Side chains at a minibinder's interface with an Aneurinibacillus protein

The starting design is a 64-residue minibinder with three helices and an extended N-terminal tail. It sits against a mannosyl-glycoprotein endo-beta-N-acetylglucosamidase-like domain-containing protein from Aneurinibacillus. All structures and binding effects described here come from computation, not measurement.

Target sequence: MKEKQTITGASIATEEQMLAFARSVNPAFPAELPRLYIEIGNIYGIRGDIAFCQMLKETGYHRFGGIVQANQHNYAGIGATGNSKTNKGNYFQTPEQGVRAHIQHLYAYATKSNLPKNEVLIDPRFKYVARGTAPNWQDLNGKWAVPGKGYGESILDIYSRMLSMPVIPKETIQ

Starting binder: DVNVPIELPTKIQDIKEEYGQDLSHDELAEHFRDHLIRHVPQLPPGSEPFEEALENFRRVAKEQ

The two are predicted to dock like this:
Amino acid sequence: MKEKQTITGASIATEEQMLAFARSVNPAFPAELPRLYIEIGNIYGIRGDIAFCQMLKETGYHRFGGIVQANQHNYAGIGATGNSKTNKGNYFQTPEQGVRAHIQHLYAYATKSNLPKNEVLIDPRFKYVARGTAPNWQDLNGKWAVPGKGYGESILDIYSRMLSMPVIPKETIQ
Amino acid sequence: DVNVPIELPTKIQDIKEEYGQDLSHDELAEHFRDHLIRHVPQLPPGSEPFEEALENFRRVAKEQ
């Protein structure tokens, strides 16, 4: 996708598409994550289906194997600095908290708005973001990752492939 | 394209906490260069991606 795509907005992909896509790469991919990304994305007005694709990129489709470990529930590499022995990034107690932290971090970049009513700040790095400086996924280039070229575009490429995944009725799923 | 998930506003703050809150942009960038050399073999020193990472670090530091 060459057009700029906003971080804010509604999800288009279904939970079923998201899960089927992730499991086409990792059959053990956790079933709860698509729902969490859609629901929490909706609370924040963040495109949770695309944030899910960012998580797929960051976690290697939940296979991990890089600096951030699976038990951290850190789906966006928040706080990781590249030293696997001394700084593996932040730990979140549950998958839901990890998803919430990820969406909040995107919210910091995409908006200058206060947190939605009744939401509690989970992302310990939220305050370091220059608020509203990345309204589009491509604006994360050279901010979320280094060197940064193609970072947002690669997320959107995963998203395009996920949207191409056929919707399969439950009674035909193997 | 090679990308390492080092979120730059966070990394800037980490450097300030470790080495001092009043570092110049050049001092911050030198610490980041040292970090890349020691801990991020995916970005070899002298390569285009390495220099691009430093360029983006300097840009983000000035925006802070």
């Amino acid at each position: 996708m060459k057009e700029k795509q906003t971080i804010t907005g509604a999800s288009i992909a279904t939970e079923e598409q998201m899960l089927a896509f992730a499991r086409s790469v990792n059959p053990a991919f956790p079933a709860e994550l698509p729902r969490l990304y859609i629901e929490i994305g909706n609370i924040y007005g963040i495109r949770g289906d695309i944030a899910f694709c960012q998580m797929l990129k960051e976690t290697g489709y939940h296979r991990f194997g890089g600096i951030v470990q699976a038990n951290q529930h850190n789906y966006a590499g928040i706080g990781a600095t590249g030293n696997s022995k001394t700084n593996k990034g932040n730990y979140f107690q549950t998958p839901e908290q990890g998803v919430r932290a990820h969406i909040q971090h995107l919210y910091a970049y995409a908006t200058k708005s206060n947190l939605p009513k009744n939401e509690v700040l989970i992302d310990p790095r939220f305050k370091y973001v220059a608020r509203g400086t990345a309204p589009n996924w491509q604006d994360l280039n050279g901010k979320w990752a280094v060197p940064g070229k193609g970072y947002g575009e690669s997320i959107l490429d995963i998203y395009s492939r996920m949207l191409s995944m056929p919707v399969i009725p439950k009674e035909t799923i193997q | 394209d090679v990308n390492v998930p080092i979120e730059l506003p966070t990394k800037i703050q980490d450097i300030k906490e470790e080495y001092g809150q009043d570092l110049s942009h050049d001092e911050l960038a030198e610490h980041f260069r040292d970090h890349l050399i020691r801990h991020v073999p995916q970005l070899p020193p002298g390569s285009e991606p390495f220099e691009e990472a430093l360029e983006n670090f300097r840009r983000v530091a000035k925006e802070q």

The binder's tail runs along a target loop spanning Gly142 to Lys149, with Val4, Glu7 and Leu8 making backbone-to-backbone hydrogen bonds. Glu7 also reaches the target's His105 and Tyr109. The binder's first helix lies against the target's Arg125 and Tyr128, its second touches Thr81, and its third covers Pro147. Each candidate makes replacements in the best binder so far, the incumbent, and is compared with it.

The first candidate is p.Gln13Trp + p.Asn56Gln, and its predicted binding strength is lower than the incumbent's. Trp13 rests on the target's Tyr128 as glutamine did. Gln56, one methylene longer than asparagine, stays against the target's Gly142 but loses the hydrogen bond to the Pro147 backbone. The binder's Glu7 also loses its backbone bond to Trp144. These losses may explain the drop, though neither replacement can be singled out.

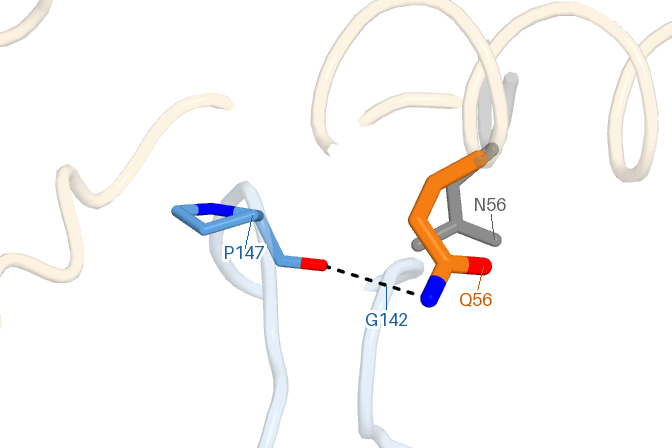
The p.Asn56Gln site near Gly142 and Pro147, with the old side chain gray, the new one orange and target residues blue. These views use one predicted model apiece and draw its polar contacts as dashes; the discussion ignores those that don't recur across predictions.

Next, p.Asn3His + p.Leu43Val renders the binder much less sticky in the prediction. Asn3 was hydrogen-bonding to the backbone of the target's Gly148 and Lys149, while Leu43 lay against Pro147. A histidine ring may not reproduce the amide's geometry, and valine has less reach, but the variant's pose is too uncertain to check either idea.

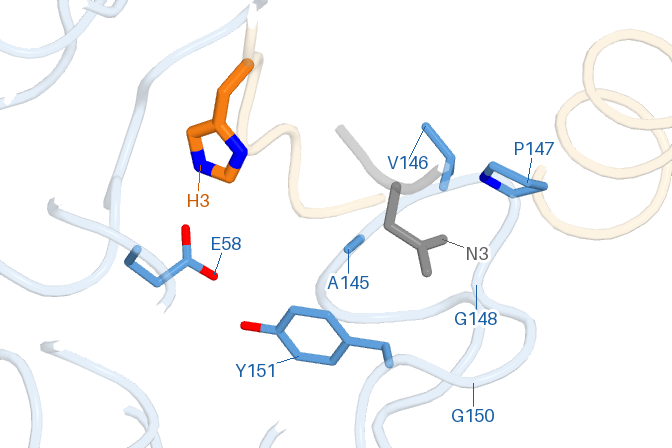
The p.Asn3His variant laid onto the earlier pose, near target residues Ala145 to Gly148 and Tyr151.

With p.Asn3Leu + p.Leu43Phe in place, modelled binding is weaker than the incumbent's. No reliable pose emerges. Leucine resembles asparagine in size, but its side chain cannot hydrogen-bond to the target's Gly148 and Lys149. The effect of the larger ring at binder position 43 cannot be separated from that loss here.

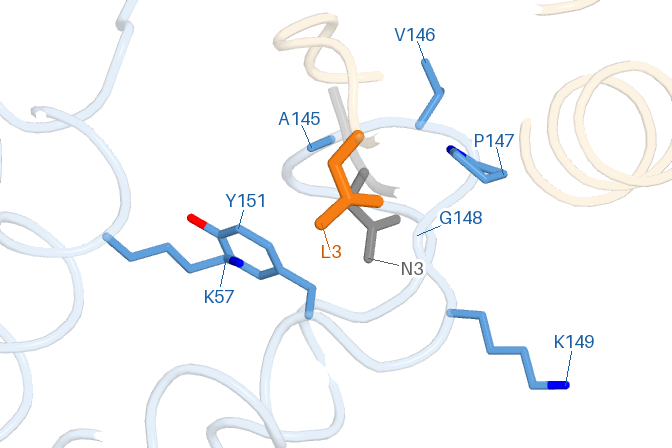
The p.Asn3Leu site with target residues Ala145 to Lys149 and Tyr151.

Assessed computationally, p.Glu7Arg + p.Gln13Ile falls far short of the incumbent. Glu7 was hydrogen-bonding to the target's His105 and Tyr109, and Gln13 lay on Tyr128. The new contacts are unresolved, but arginine puts a long, positive hydrogen-bond donor where a negative acceptor sat, a plausible mismatch.

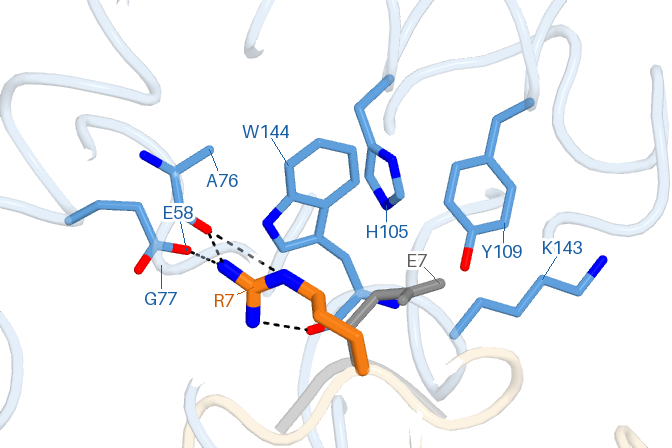
The p.Glu7Arg site with target residues including His105, Tyr109 and Trp144.

The p.Gln13Leu + p.Ala53Gln variant is predicted to associate far less readily than the incumbent, and it cannot be placed with confidence. The binder's Ala53 was nestled against the target's Val146 and Pro147, where glutamine may be too large and polar. Leu13, replacing a polar contact with Tyr128, could contribute too.

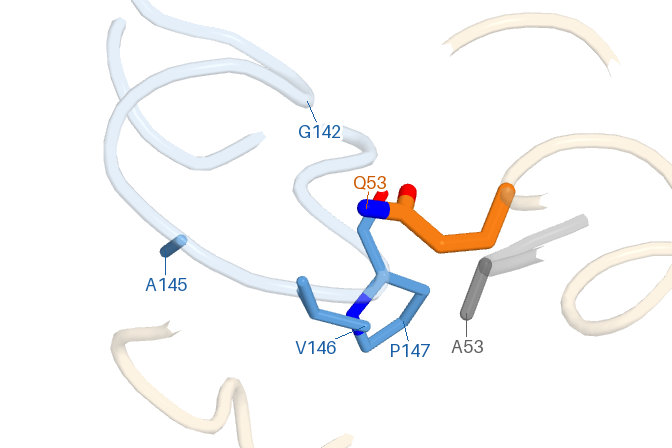
The p.Ala53Gln site with target residues Gly142 and Ala145 to Pro147.

Once p.Glu17Arg is made, the binder is expected to grip more loosely than the incumbent. Glu17 only grazed the target's Tyr128, and the variant has no dependable pose, so direct contacts offer little explanation.

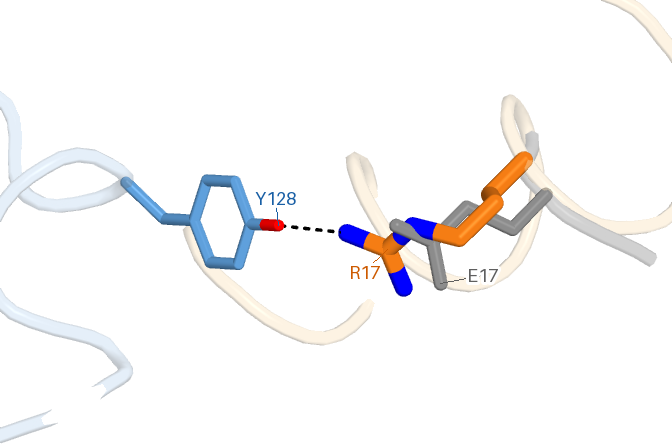
The p.Glu17Arg site and the target's Tyr128.

For p.Glu17Tyr, computed binding strength again seems lower than the incumbent's, with the pose uncertain. A positive side chain and a neutral aromatic one both remove an acid and add bulk. Perhaps the negative charge helps near the target's Arg125, or supports the binder's own helix.

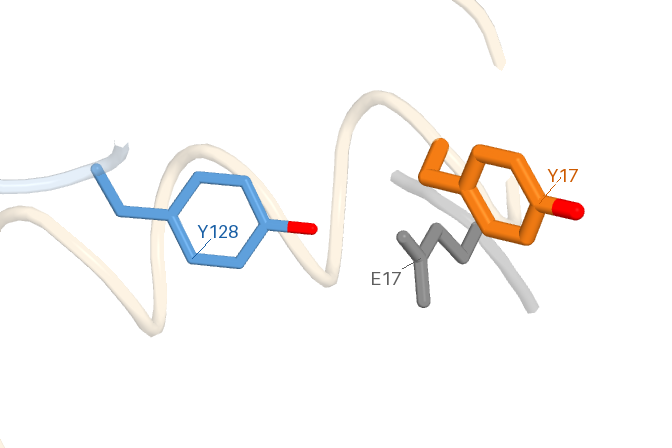
The p.Glu17Tyr site and the target's Tyr128.

The pair p.Glu7Leu + p.Arg59Lys makes the modelled binder much less sticky, and its placement is unclear. Leucine cannot supply the hydrogen bonds to the target's His105 and Tyr109. Lysine keeps Arg59's positive charge, unhelpfully close to the target's Lys143, and may miss its bond to the Gly142 backbone. Either could matter.

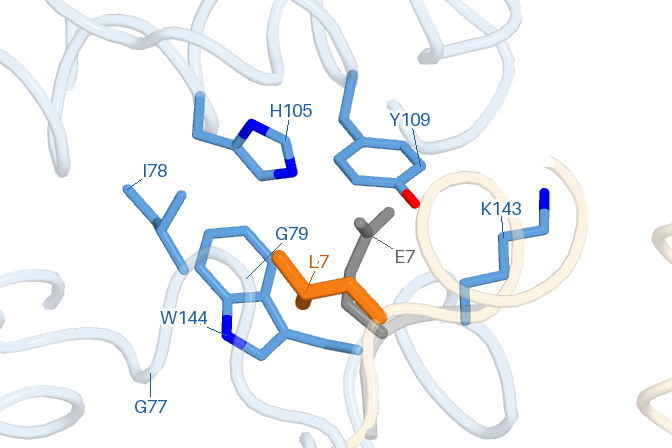
The p.Glu7Leu site with target residues including His105, Tyr109 and Trp144.

With p.His35Tyr + p.Pro49Glu in place, predicted binding is much stronger than the incumbent's. The contacts do not show why. His35 was hydrogen-bonded to the backbone of the target's Thr81, which Tyr35 only brushes in this model, and Glu49 lies against Pro147 as proline did. Glutamate might suit the binder's third helix or the nearby target lysines, but credit belongs to the pair. Both are carried forward.

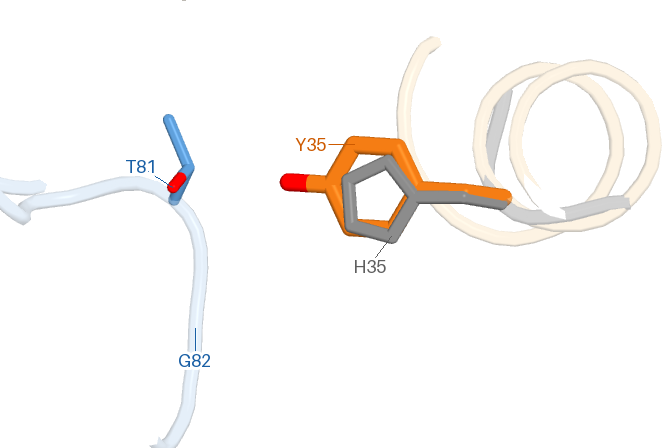
The p.His35Tyr site with the target's Thr81 and Gly82.

Assessed by itself, p.Leu43Phe outperforms the new incumbent in the prediction and is kept. Leucine touched only the target's Pro147, whereas phenylalanine covers Val146 too, a natural fit for a broad ring over nonpolar side chains. The binder's tail also adjusts: Val2 meets Pro147, and Asp1 leaves the target's Lys149 for a salt bridge with Lys57 and a hydrogen bond to Ser154. This suggests that Leu3 was the liability in the earlier pairing, although the background has since changed.

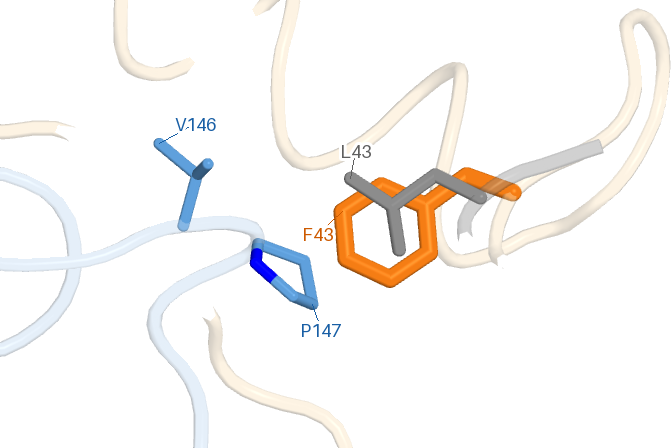
The p.Leu43Phe site with the target's Val146 and Pro147.

The p.Glu7Asp + p.Lys11Met variant is predicted to associate more readily than the incumbent and takes its place. Asp7 keeps the hydrogen bonds to the target's His105 and Tyr109 and the backbone bond to Trp144, though it no longer packs against Trp144. Met11 gives up lysine's contact with Thr81, while the binder's Pro9 gains Tyr109 and Val129. The shorter acid may draw the first helix closer there, but the two replacements are not tested separately.

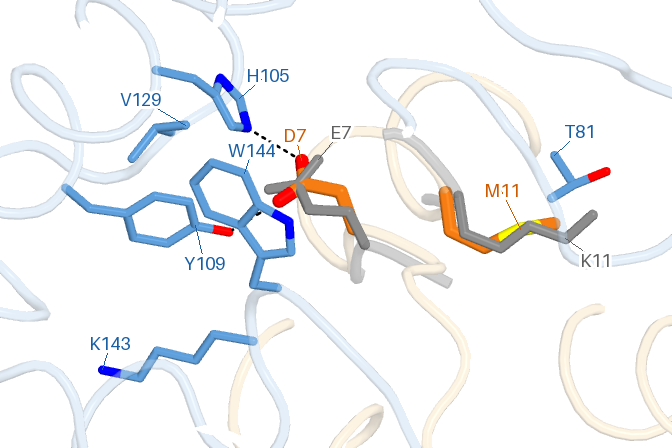
The p.Glu7Asp + p.Lys11Met sites with target residues including Thr81, His105, Tyr109 and Trp144.

Once p.Asp7Trp + p.Glu63Tyr is made, the expected grip is far looser than the incumbent's, and no trustworthy pose remains. Glu63 had only glancing contact with the target's Ala130 and Lys143. The likelier problem is tryptophan, a large ring where a small acid was bonding to His105 and Tyr109.

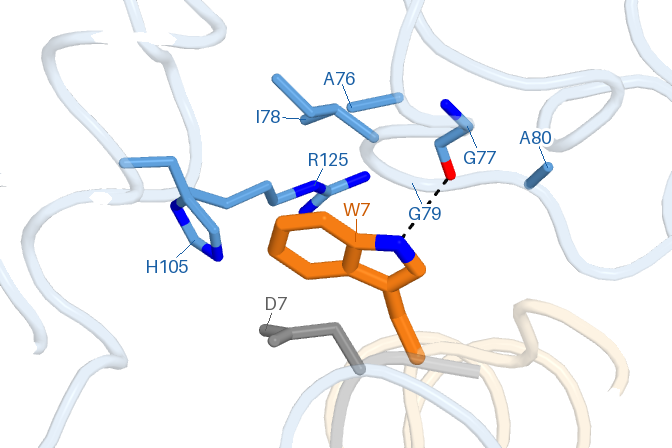
The p.Asp7Trp site with target residues Ala76 to Ala80, His105 and Arg125.

Predicted binding strength for p.Ala53Glu is far below the incumbent's. Alanine's methyl group sat against the target's Val146. The new pose is uncertain, but a longer, charged side chain probably crowds this nonpolar spot. The earlier Gln53 candidate fits the same reading.

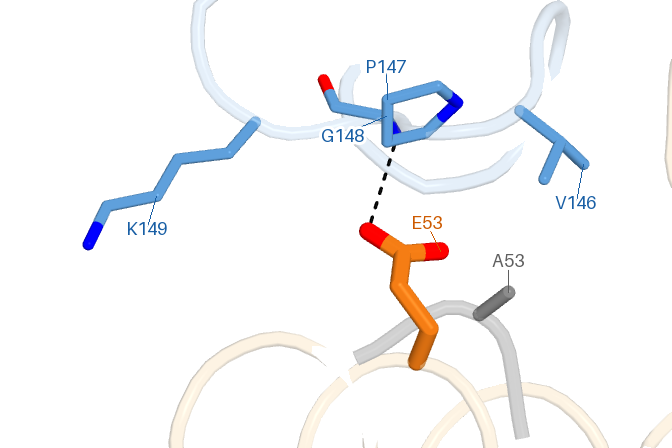
The p.Ala53Glu site with target residues Val146 to Lys149.

In the model, p.Asp1Arg + p.Val40Ser leaves the binder much less sticky. Reversing the charge at position 1 removes the salt bridge to the target's Lys57, and Arg1 lies against Lys149 instead. The binder's Val2 loses Pro147 and Phe43 loses Val146, although a few contacts form elsewhere. Position 40 has no steady target contact either way, so serine may act by loosening the binder's own packing.

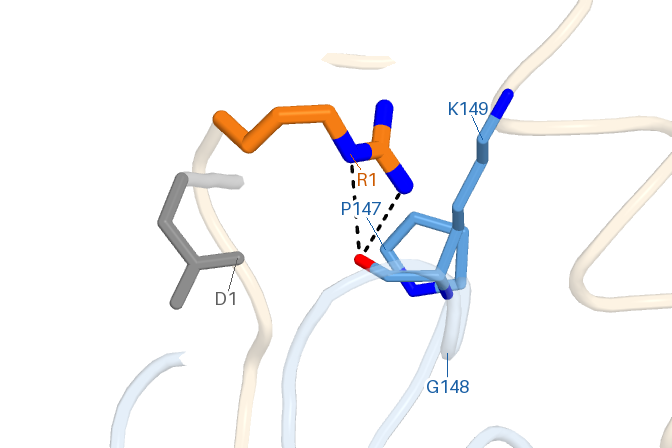
The p.Asp1Arg site near target residues Pro147 to Lys149, with the old binder laid onto the new pose.

With p.Pro5Phe + p.Asp7Asn in place, computed binding is far weaker than the incumbent's, and the pose is unresolved. Pro5 rested on the target's Glu58 and presumably stiffened the tail. Asparagine keeps aspartate's size but loses the charge facing His105 and Tyr109. Both are plausible costs.

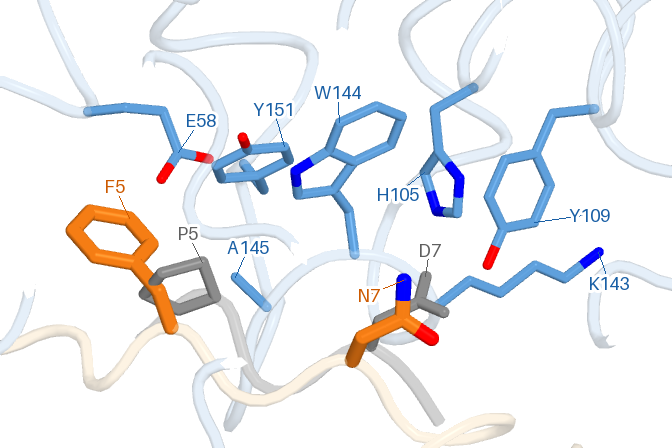
The p.Pro5Phe + p.Asp7Asn sites with target residues including Glu58, His105, Tyr109 and Trp144.

Assessed next, p.Val2Pro + p.Asn3Asp is predicted to underperform the incumbent by a wide margin. Pro2 only skims the target's Pro147, where valine packed. Asp3 still bonds to the Gly148 backbone but trades Lys149 for Tyr151 as its other partner. The binder's Glu52 and Asn56 also lose their bonds to the backbone of Lys149 and Pro147, suggesting that changes in the tail disturb the third helix's hold on the same loop.

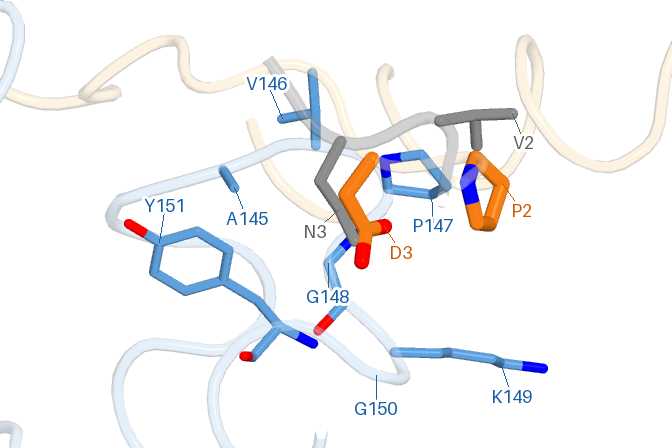
The p.Val2Pro + p.Asn3Asp sites with target residues Ala145 to Tyr151.

The p.Glu30Ala + p.His39Asp variant is predicted to associate about as readily as the incumbent, which stays. Neither residue at position 30 holds a steady target contact, and Asp39 has only a faint touch on the target's Asn83, where histidine packed. The binder's Asp1 and Asp14 gain contacts with Ser154 and Thr81. This part of the second helix appears fairly tolerant.

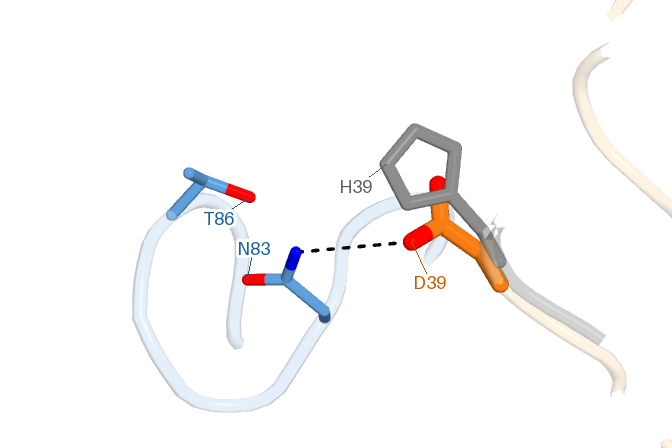
The p.His39Asp site with the target's Asn83 and Thr86.

Once p.Asp7Asn + p.Arg59Tyr is made, the modelled grip is much looser than the incumbent's, with no convincing pose. Tyrosine removes a like charge near the target's Lys143, yet any benefit is invisible. Both Asn7 candidates fare poorly, which points to the lost charge beside His105 and Tyr109, though each carries another replacement.

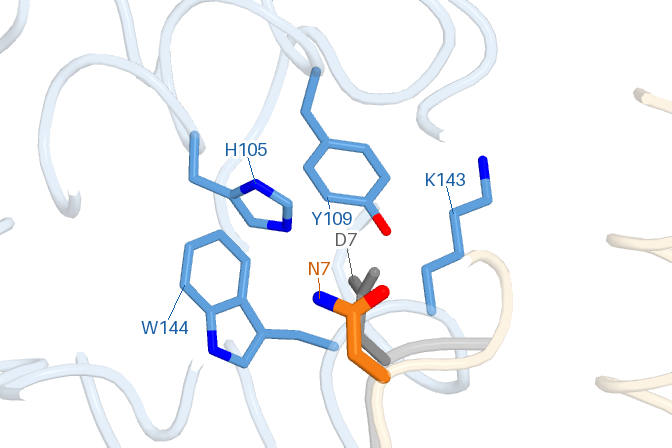
The p.Asp7Asn site with the target's His105, Tyr109, Lys143 and Trp144.

The best design overall carries p.Glu7Asp + p.Lys11Met + p.His35Tyr + p.Leu43Phe + p.Pro49Glu. It is predicted to bind far better than the starting design, with a confidently modelled interface in which Tyr35 does hydrogen-bond to the backbone of the target's Thr81.

Final binder: DVNVPIDLPTMIQDIKEEYGQDLSHDELAEHFRDYLIRHVPQFPPGSEEFEEALENFRRVAKEQ

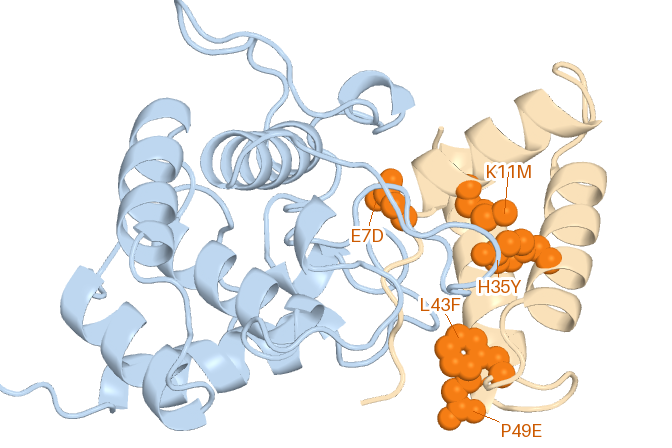
The whole final complex, target pale blue and binder pale orange, with side chains that differ from the start as orange spheres.

For this target, the predictions favor a binder that follows the Gly142 to Lys149 loop, pairing with its backbone through binder residues 4, 7 and 8 and hydrogen-bonding to it through the compact amides of Asn3 and Asn56. They favor an acid at binder position 7, facing the target's His105 and Tyr109, with aspartate in the best design. Over the target's Val146 and Pro147, they favor an aromatic ring at binder position 43 and a small residue at 53. Tyr35 and Glu49 are supported as a pair. Around the edges, the best design keeps Asp1 and Asp14 opposite the target's Lys57 and Arg125, and Pro9 and Gln13 against Tyr128.

The predictions disfavor large polar side chains at binder position 53 and arginine or tyrosine in place of Glu17. On the less direct evidence of paired replacements, they also argue against removing the acid at position 1 or 7, or replacing Asn3 or Gln13.